# Tuning a minibinder against an Fe/B12 periplasmic-binding protein

The target is an Fe/B12 periplasmic-binding domain-containing protein from Nocardiaceae, possibly one domain of it.

Target sequence: MSDRSRRHARSVVALATIPAMLALSACGDTSSDDASTIVRTTTNVAGAGVVGIERDTAGLCALPQPVDSVGQQGDTRLVVGSGRATTVPADPQRVVVLTMTALDASCAVGTWERVVGAPTAPLAPTAPPSGLLRPDYLGTGIAEIAGVGPEGSPDVDAIRALAPDVIIGGDALDPAVTAQLDGIAPTVLTRASSSWLERSTLAAAAMGRRDAATRATEQYRARAETVGREQNSRITEASLVRFGADGTQLLGDDSFAGQVLAQAGVRRPGPQLGETRALPQDDLSDAEGDLIYVMFDGQAGLERGTEVMDSDAWKDLGAATDSRVFSVDDTVWSGEGLVAAGAVLTDVSNTLNGYV

Starting minibinder, 92 residues: MEPGKWKEIKLKGKKYEFLRFKQPNAEPGSFVDVEVKVFKPDDKDNPENALLSHKYSQKLNDKGKFIQPLRDIPEGAIALVKVKEPGVEVEL

In silico complex, binder last:
Amino acid sequence: MSDRSRRHARSVVALATIPAMLALSACGDTSSDDASTIVRTTTNVAGAGVVGIERDTAGLCALPQPVDSVGQQGDTRLVVGSGRATTVPADPQRVVVLTMTALDASCAVGTWERVVGAPTAPLAPTAPPSGLLRPDYLGTGIAEIAGVGPEGSPDVDAIRALAPDVIIGGDALDPAVTAQLDGIAPTVLTRASSSWLERSTLAAAAMGRRDAATRATEQYRARAETVGREQNSRITEASLVRFGADGTQLLGDDSFAGQVLAQAGVRRPGPQLGETRALPQDDLSDAEGDLIYVMFDGQAGLERGTEVMDSDAWKDLGAATDSRVFSVDDTVWSGEGLVAAGAVLTDVSNTLNGYV
Amino acid sequence: MEPGKWKEIKLKGKKYEFLRFKQPNAEPGSFVDVEVKVFKPDDKDNPENALLSHKYSQKLNDKGKFIQPLRDIPEGAIALVKVKEPGVEVEL
């Protein structure tokens, strides 16, 4: 007992009767949580039902795929992206990826066992504590790949020590850093302004697996169509709200999550069509929808989101009043990769037209 | 609900309103065939005047719960709801 002081807690009487009985009051189980079959462990964030906590990642990554034959010149291939033409091994054996999109692509095309270095990335703030270098939605084998620094800030010395035969990064890197990487191994840069699918495909091409990426993309689109048909996606307007340190965003048609929802035929509220935009703190009305997906950019996003969702203004939203708010994993819903997109579709299939 | 029979539900007239469906003993992966029509209070006898008309099959998960969203419903509006399968409940 900390606070001894005034204890008169002594009221020793109080100790004998209350604590144990209150402790058994089943604080871990609420009846409203059985309304969501996808949340067996039943975690709730400020009234939002949490989904995607324990994903089945067994066998998630593709089996090894044939190397591309097109463009091969002996044991090399020319890969063209972002104003660069790079000669890479035709079938790279030691890959360093500097983006989560490229890491995801390695899982999608069956080259992940050849990835010797990958970026570090923050875990979802709603995930159980762990020592992982990055989110584990790609599976534990990929989660344990050696870290080469955060995206945008690669550790050049760590990369050199890994002796890669190809490096795959983004074109937002400082040109001085790119020059250092070119001194280590052939370096392919994906174009930051291109779509997430284009970045995924170029990363796969750099690994000699463009054809496999094409097949994985077709499988994604077919699955999105199936999810949409089975869940009647066309009747539902799904709101996308992302909380962060610097404010709250309504994710538009330009966002990764918005594009995956569109692929499944899920509608969006009118204020969320077009570009991602800020949600004013003093007017939450544009967050309305038939349901609301909320996500948290880091711990600060979770803190802001909890404060907003505890407010009277949030609780007066129709979706909040009717228990139609779902908390999703930001690392997945902002993941910008084919495997992340598949995980989004799984979350949608478990939540769309459901209720908590 | 009675399978195949229309049920009338008075709506509250909210911008976002929901019909909530539940089939407690649903087999996982089964479908429920639903038809929903919404009318202004004086229009339910005029089938051509529906504000909203949906007919669909919904795939169920293990809990068998789903919703029909009803957006921009005028005050006093009436929903007519029909499901094909037995054991389905609906509430506002």

The site on the target combines acidic residues (Glu230, Glu237, Glu288, Asp290 and Asp322), the amides Gln231, Asn232 and Asn353, and the basic Arg267 and Arg324. Ile235 and Tyr355 supply nonpolar surface. The starting binder meets this site with strands 2, 4 and 5.

All structures here are predictions, and each binding effect is computed from them rather than measured. Every candidate is made from, and compared with, the parent sequence, meaning the best design so far. Mutations are always in the binder.

## Candidate 1: Phe18→Tyr and Gln23→Phe

With Phe18→Tyr in strand 2 and Gln23→Phe in a loop, the predicted effect is positive. Phe18 rests against the target's Asp290 and Asp322. Tyrosine keeps both contacts, reaches Arg324 and hydrogen-bonds to the backbone of Asp290. A ring bearing a hydroxyl plausibly suits this polar patch.

Position 23 has no lasting contact in either form, and the binder's Ser57 and Gln58 lose their hydrogen bonds to the target. Tyr18 is the likelier contributor, although the pair is never separated. Both mutations enter the parent sequence.

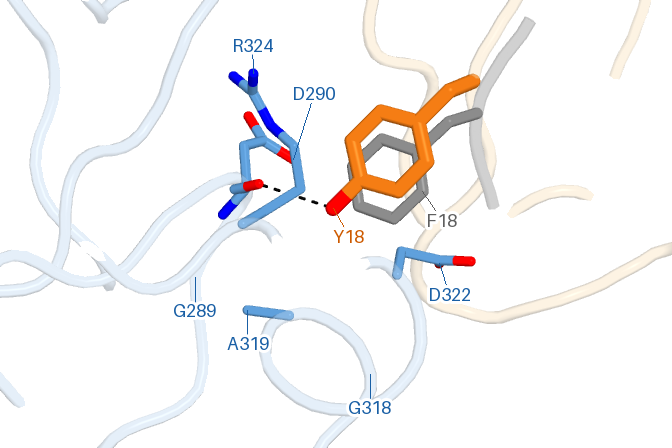
Phe18→Tyr, with the old side chain in gray, the new one in orange and target residues, including Asp290, Asp322 and Arg324, in blue. In every panel, a dashed line is a polar contact in that particular model; the text goes by what most predictions agree on, which may be fewer bonds.

## Candidate 2: His54→Trp and Pro69→Ile

Combining His54→Trp in strand 4 with Pro69→Ile in strand 5 has a strongly negative predicted effect. Both original residues lie against the target's Ile235, and Pro69 also meets Thr236 and Asp290. The candidate cannot be placed reliably on the target, so its contacts are unknown. Two larger side chains may crowd this spot. The parent sequence stays.

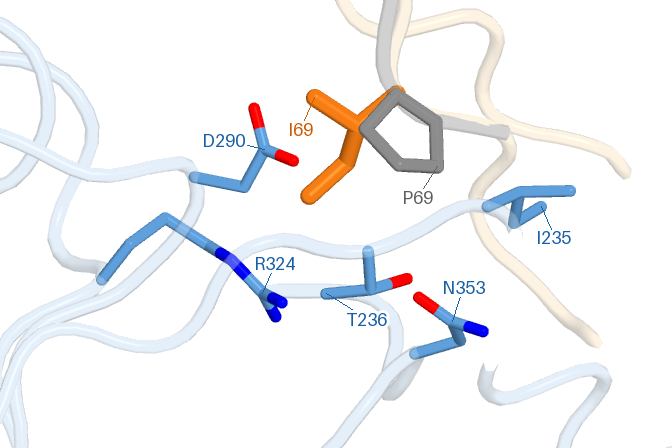
Pro69→Ile, with the candidate overlaid on the earlier pose, near target Ile235, Thr236 and Asp290.

## Candidate 3: Tyr16→Arg and Gln68→His

The predicted effect of Tyr16→Arg in strand 2 with Gln68→His in strand 5 is positive. Tyr16 sits against the target's Glu288, Gly289 and Asp290. Arginine still touches the first two and forms salt bridges with Glu237 and Asp290, bringing a complementary charge to an acidic cluster.

His68 settles against the target's Ile235, which glutamine only grazes, while the binder's Arg71 loses its packing with Asp290. Either mutation could contribute to the gain, and both are carried forward.

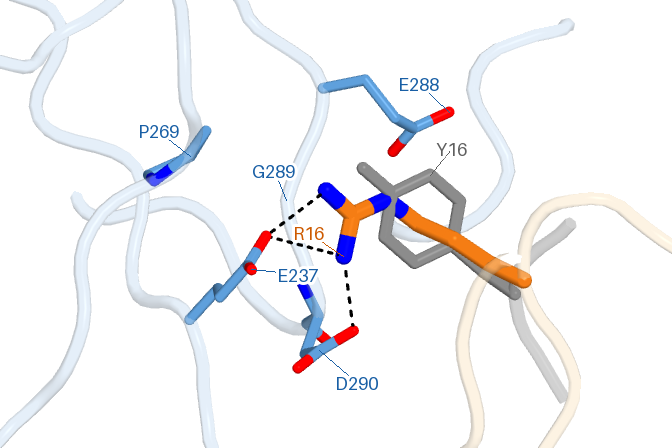
Tyr16→Arg beside target Glu237, Glu288, Gly289 and Asp290.

## Candidate 4: Asp45→Gly

For the loop mutation Asp45→Gly, the predicted effect is essentially neutral. Neither residue keeps contact with the target, which probably explains why removing a charge and freeing the backbone matters so little. The mutation is not kept.

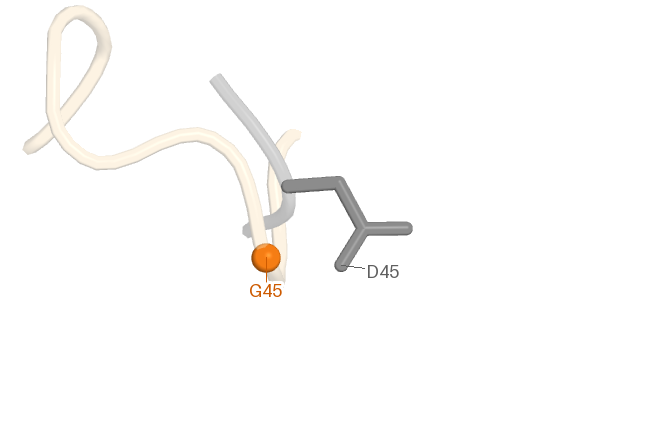
Asp45→Gly, with no target residue near enough to draw.

## Candidate 5: Tyr56→Asn and Pro69→Ile

Tyr56→Asn in strand 4 comes with Pro69→Ile, and the predicted effect is negative. Position 56 trades ring packing against the target's Asn232 for a hydrogen bond to it. Ile69 retains Asp290 but gives up proline's contacts with Ile235 and Thr236.

The binder's His54 and His68 also come away from Ile235. Uncovering this nonpolar residue may outweigh the gains elsewhere, which include a salt bridge from binder Lys14 to target Asp322. Neither mutation is adopted.

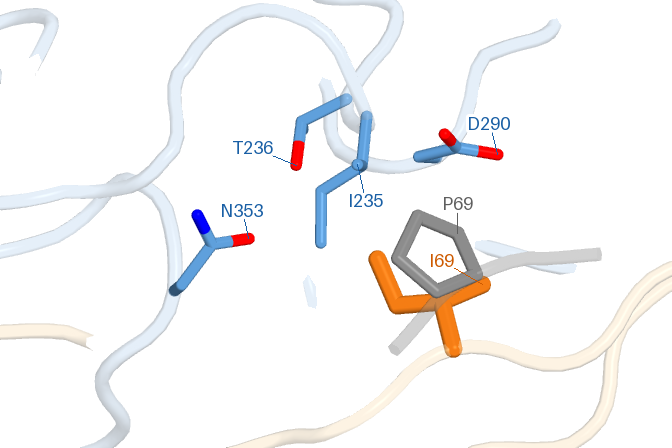
Pro69→Ile among target Ile235, Thr236, Asp290 and Asn353.

## Candidate 6: Gln58→Ile

Gln58→Ile, in strand 4, is about neutral in its predicted effect. Glutamine only brushes the target's Glu230, Gln231, Asn232 and Asn353. Isoleucine makes firmer contact with Asn232, while binder His54 loses target Ile235. These changes may offset each other, or both may be minor. The parent sequence keeps Gln58.

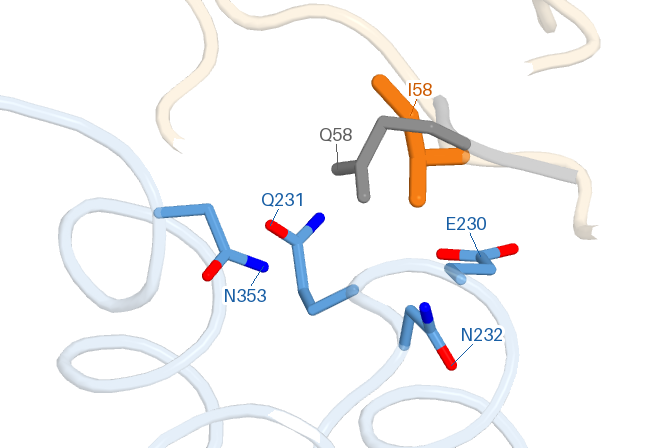
Gln58→Ile near target Glu230, Gln231, Asn232 and Asn353.

## Candidate 7: Gln58→Asn and Ile67→Ala

Pairing Gln58→Asn with Ile67→Ala in strand 5 gives a negative predicted effect. Asn58 gains contact with the target's Gln231 and hydrogen bonds to Asn232 and Asn353. Ala67 preserves the backbone hydrogen bond to Asn353 and the contact with Arg324, but no longer reaches Tyr355. Binder Pro69 also loses target Thr236.

Exposed hydrogen bonds compete with water, so the new ones may not repay the lost nonpolar packing. Both mutations are dropped.

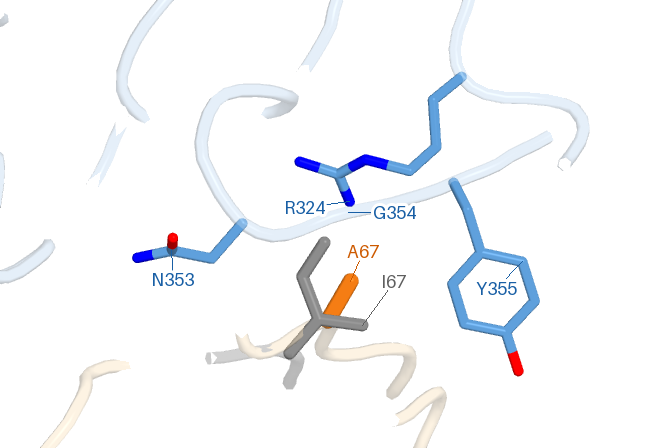
Ile67→Ala beside target Arg324, Asn353 and Tyr355.

## Candidate 8: Gln58→Ala and Pro69→Ile

When Gln58→Ala accompanies Pro69→Ile, the predicted effect is strongly negative. Ala58 keeps only a glancing contact with the target's Glu230. Ile69 touches Thr236 and Asp290 but not Ile235, which again also loses the binder's His54 and His68. New contacts from binder Tyr18 and Arg20 do not rescue the design.

The recurring loss around Ile235 suggests that proline's compact ring helps seat this region, though the contacts do not clearly explain why the penalty exceeds that of candidate 5. The parent sequence is unchanged.

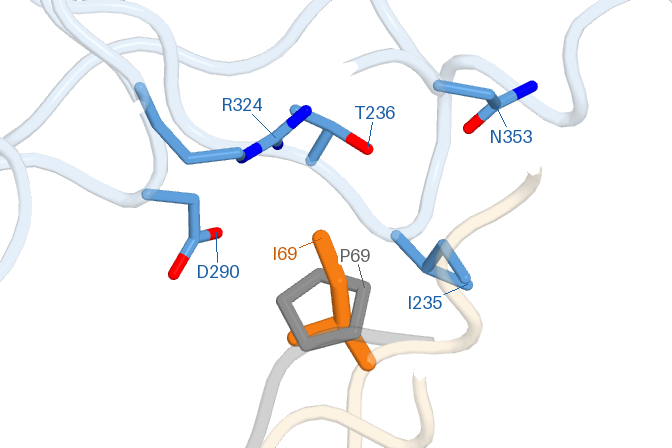
Pro69→Ile with target Ile235, Thr236, Asp290, Arg324 and Asn353.

## Candidate 9: Gly29→Phe

Gly29→Phe, in strand 3, has a positive predicted effect. Neither residue makes a persistent target contact, but a hydrogen bond appears between the backbone of binder Phe21 and target Tyr355. Phenylalanine favors strand geometry more than glycine does, so it may steady the sheet. That indirect explanation remains a guess. Phe29 joins the parent sequence.

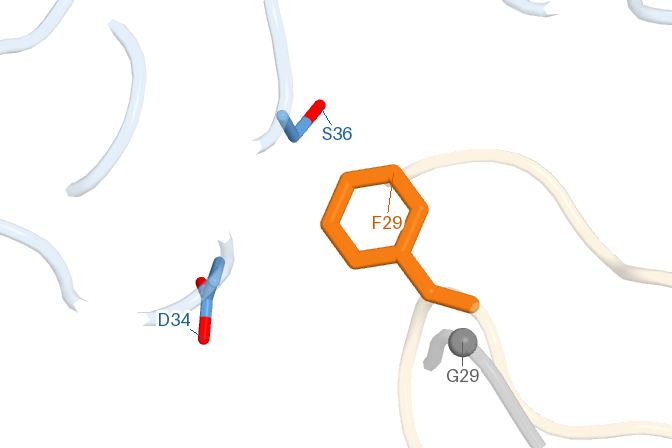
Gly29→Phe, with the old binder overlaid on the new pose, near target Asp34 and Ser36.

## Candidate 10: Arg16→Glu

The predicted effect of Arg16→Glu is strongly negative. Arginine forms salt bridges with the target's Glu237 and Asp290 and touches Gly289, whereas the glutamate candidate has no dependable placement. Repulsion from the acidic cluster is the likely cause, and Arg16 stays.

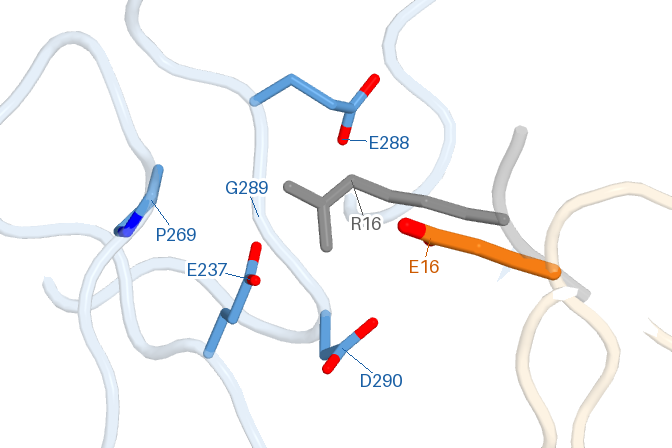
Arg16→Glu near target Glu237, Glu288 and Asp290.

## Candidate 11: Lys22→Leu and Pro69→Thr

Together, Lys22→Leu in strand 2 and Pro69→Thr produce a large negative predicted effect. Position 22 loses a faint contact with the target's Tyr355. Thr69 holds on to Asp290 but leaves Ile235 and Thr236, and the binder's Phe21 and Asn61 lose their hydrogen bonds to Tyr355.

Threonine, like isoleucine, seems a poor substitute for proline here, although Leu22 may share the blame. Neither mutation goes forward.

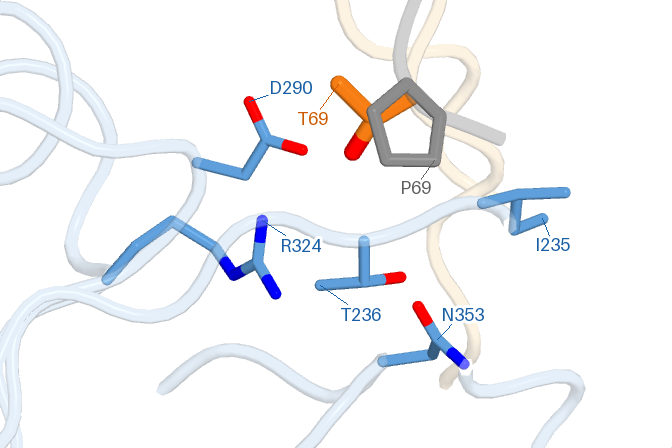
Pro69→Thr beside target Ile235, Thr236 and Asp290.

## Candidate 12: Arg16→Leu

For Arg16→Leu, the predicted effect is strongly negative. Leucine cannot make arginine's salt bridges and scarcely reaches the target's Asp290. The binder shifts, its Arg20 leaving target Tyr355 and its Lys59 losing both packing and a salt bridge with target Glu230.

Since an uncharged replacement also fares badly, avoiding repulsion appears insufficient: the salt bridges probably help anchor the pose. The parent sequence retains arginine.

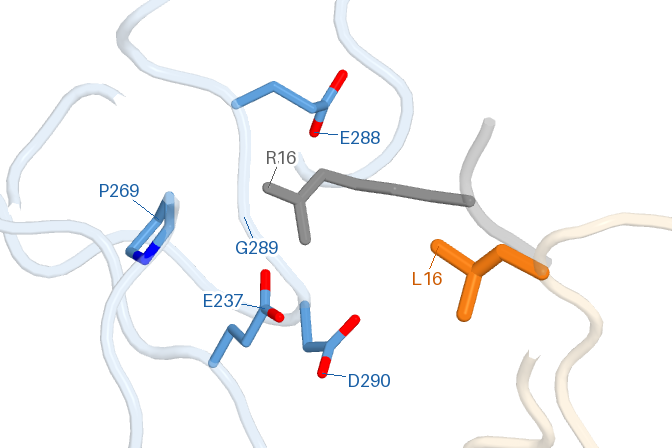
Arg16→Leu near target Glu237, Gly289 and Asp290.

## Candidate 13: Phe31→Asn and Asp62→Tyr

Phe31→Asn in strand 3 and Asp62→Tyr in a loop have a negative predicted effect. Phe31 leans on the target's Glu230, a contact the smaller asparagine does not maintain. Position 62 exchanges a light touch on target Ile38 for equally light ones on Ser36 and Val39, and neighboring binder Asn61 loses its hydrogen bond to the Tyr355 backbone. Either mutation could be responsible, and both are set aside.

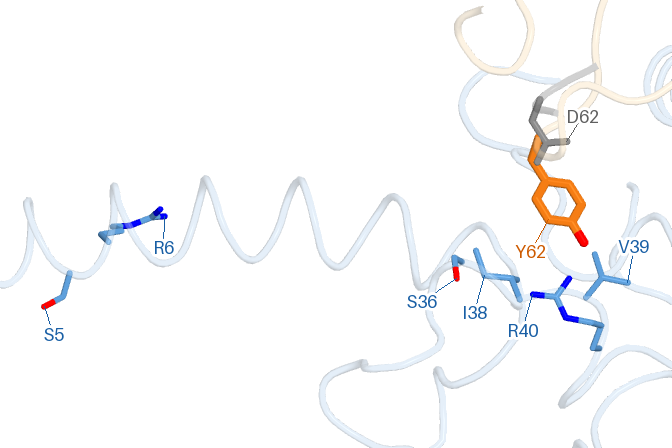
Asp62→Tyr near target Ser36, Ile38, Val39 and Arg40.

## The resulting design

The best design is candidate 9, which carries Tyr16→Arg, Phe18→Tyr, Gln23→Phe, Gly29→Phe and Gln68→His. Relative to the start, the predicted effect is strongly positive, and the interface is modelled with confidence.

Final sequence: MEPGKWKEIKLKGKKREYLRFKFPNAEPFSFVDVEVKVFKPDDKDNPENALLSHKYSQKLNDKGKFIHPLRDIPEGAIALVKVKEPGVEVEL

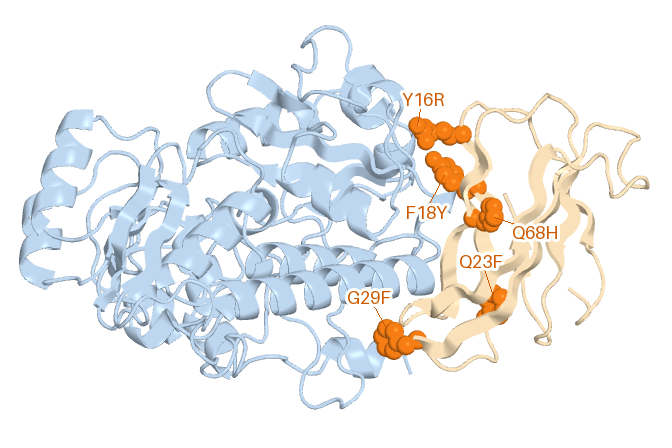
The final complex, with the target in pale blue, the binder in pale orange and side chains that differ from the start as orange spheres.

## What this target wants from a binder

The predictions favor positive charge facing the target's acids. Binder Arg16 and Arg71 pair with Glu237 and Asp290, Arg20 with Asp322, and Lys59 with Glu230. Of these, only position 16 is tested directly, and both glutamate and leucine are strongly disfavored there. Nearby, position 18 appears suited to an aromatic ring that can hydrogen-bond, in the final model to the target's Arg324.

They also favor keeping the target's nonpolar spots covered, with binder His54, His68 and the compact Pro69 around Ile235, and a hydrophobic side chain such as Ile67 reaching Tyr355. Every candidate that replaces Pro69 falls behind, though each carries a second mutation. Similar paired evidence supports keeping the binder's rings at Phe31 and Tyr56, and phenylalanine is preferred to glycine at position 29 despite having no steady target contact.

The changes to avoid, on these predictions, are removing the positive charge at position 16, disturbing the packing around Ile235, and trading established packing for extra hydrogen bonds.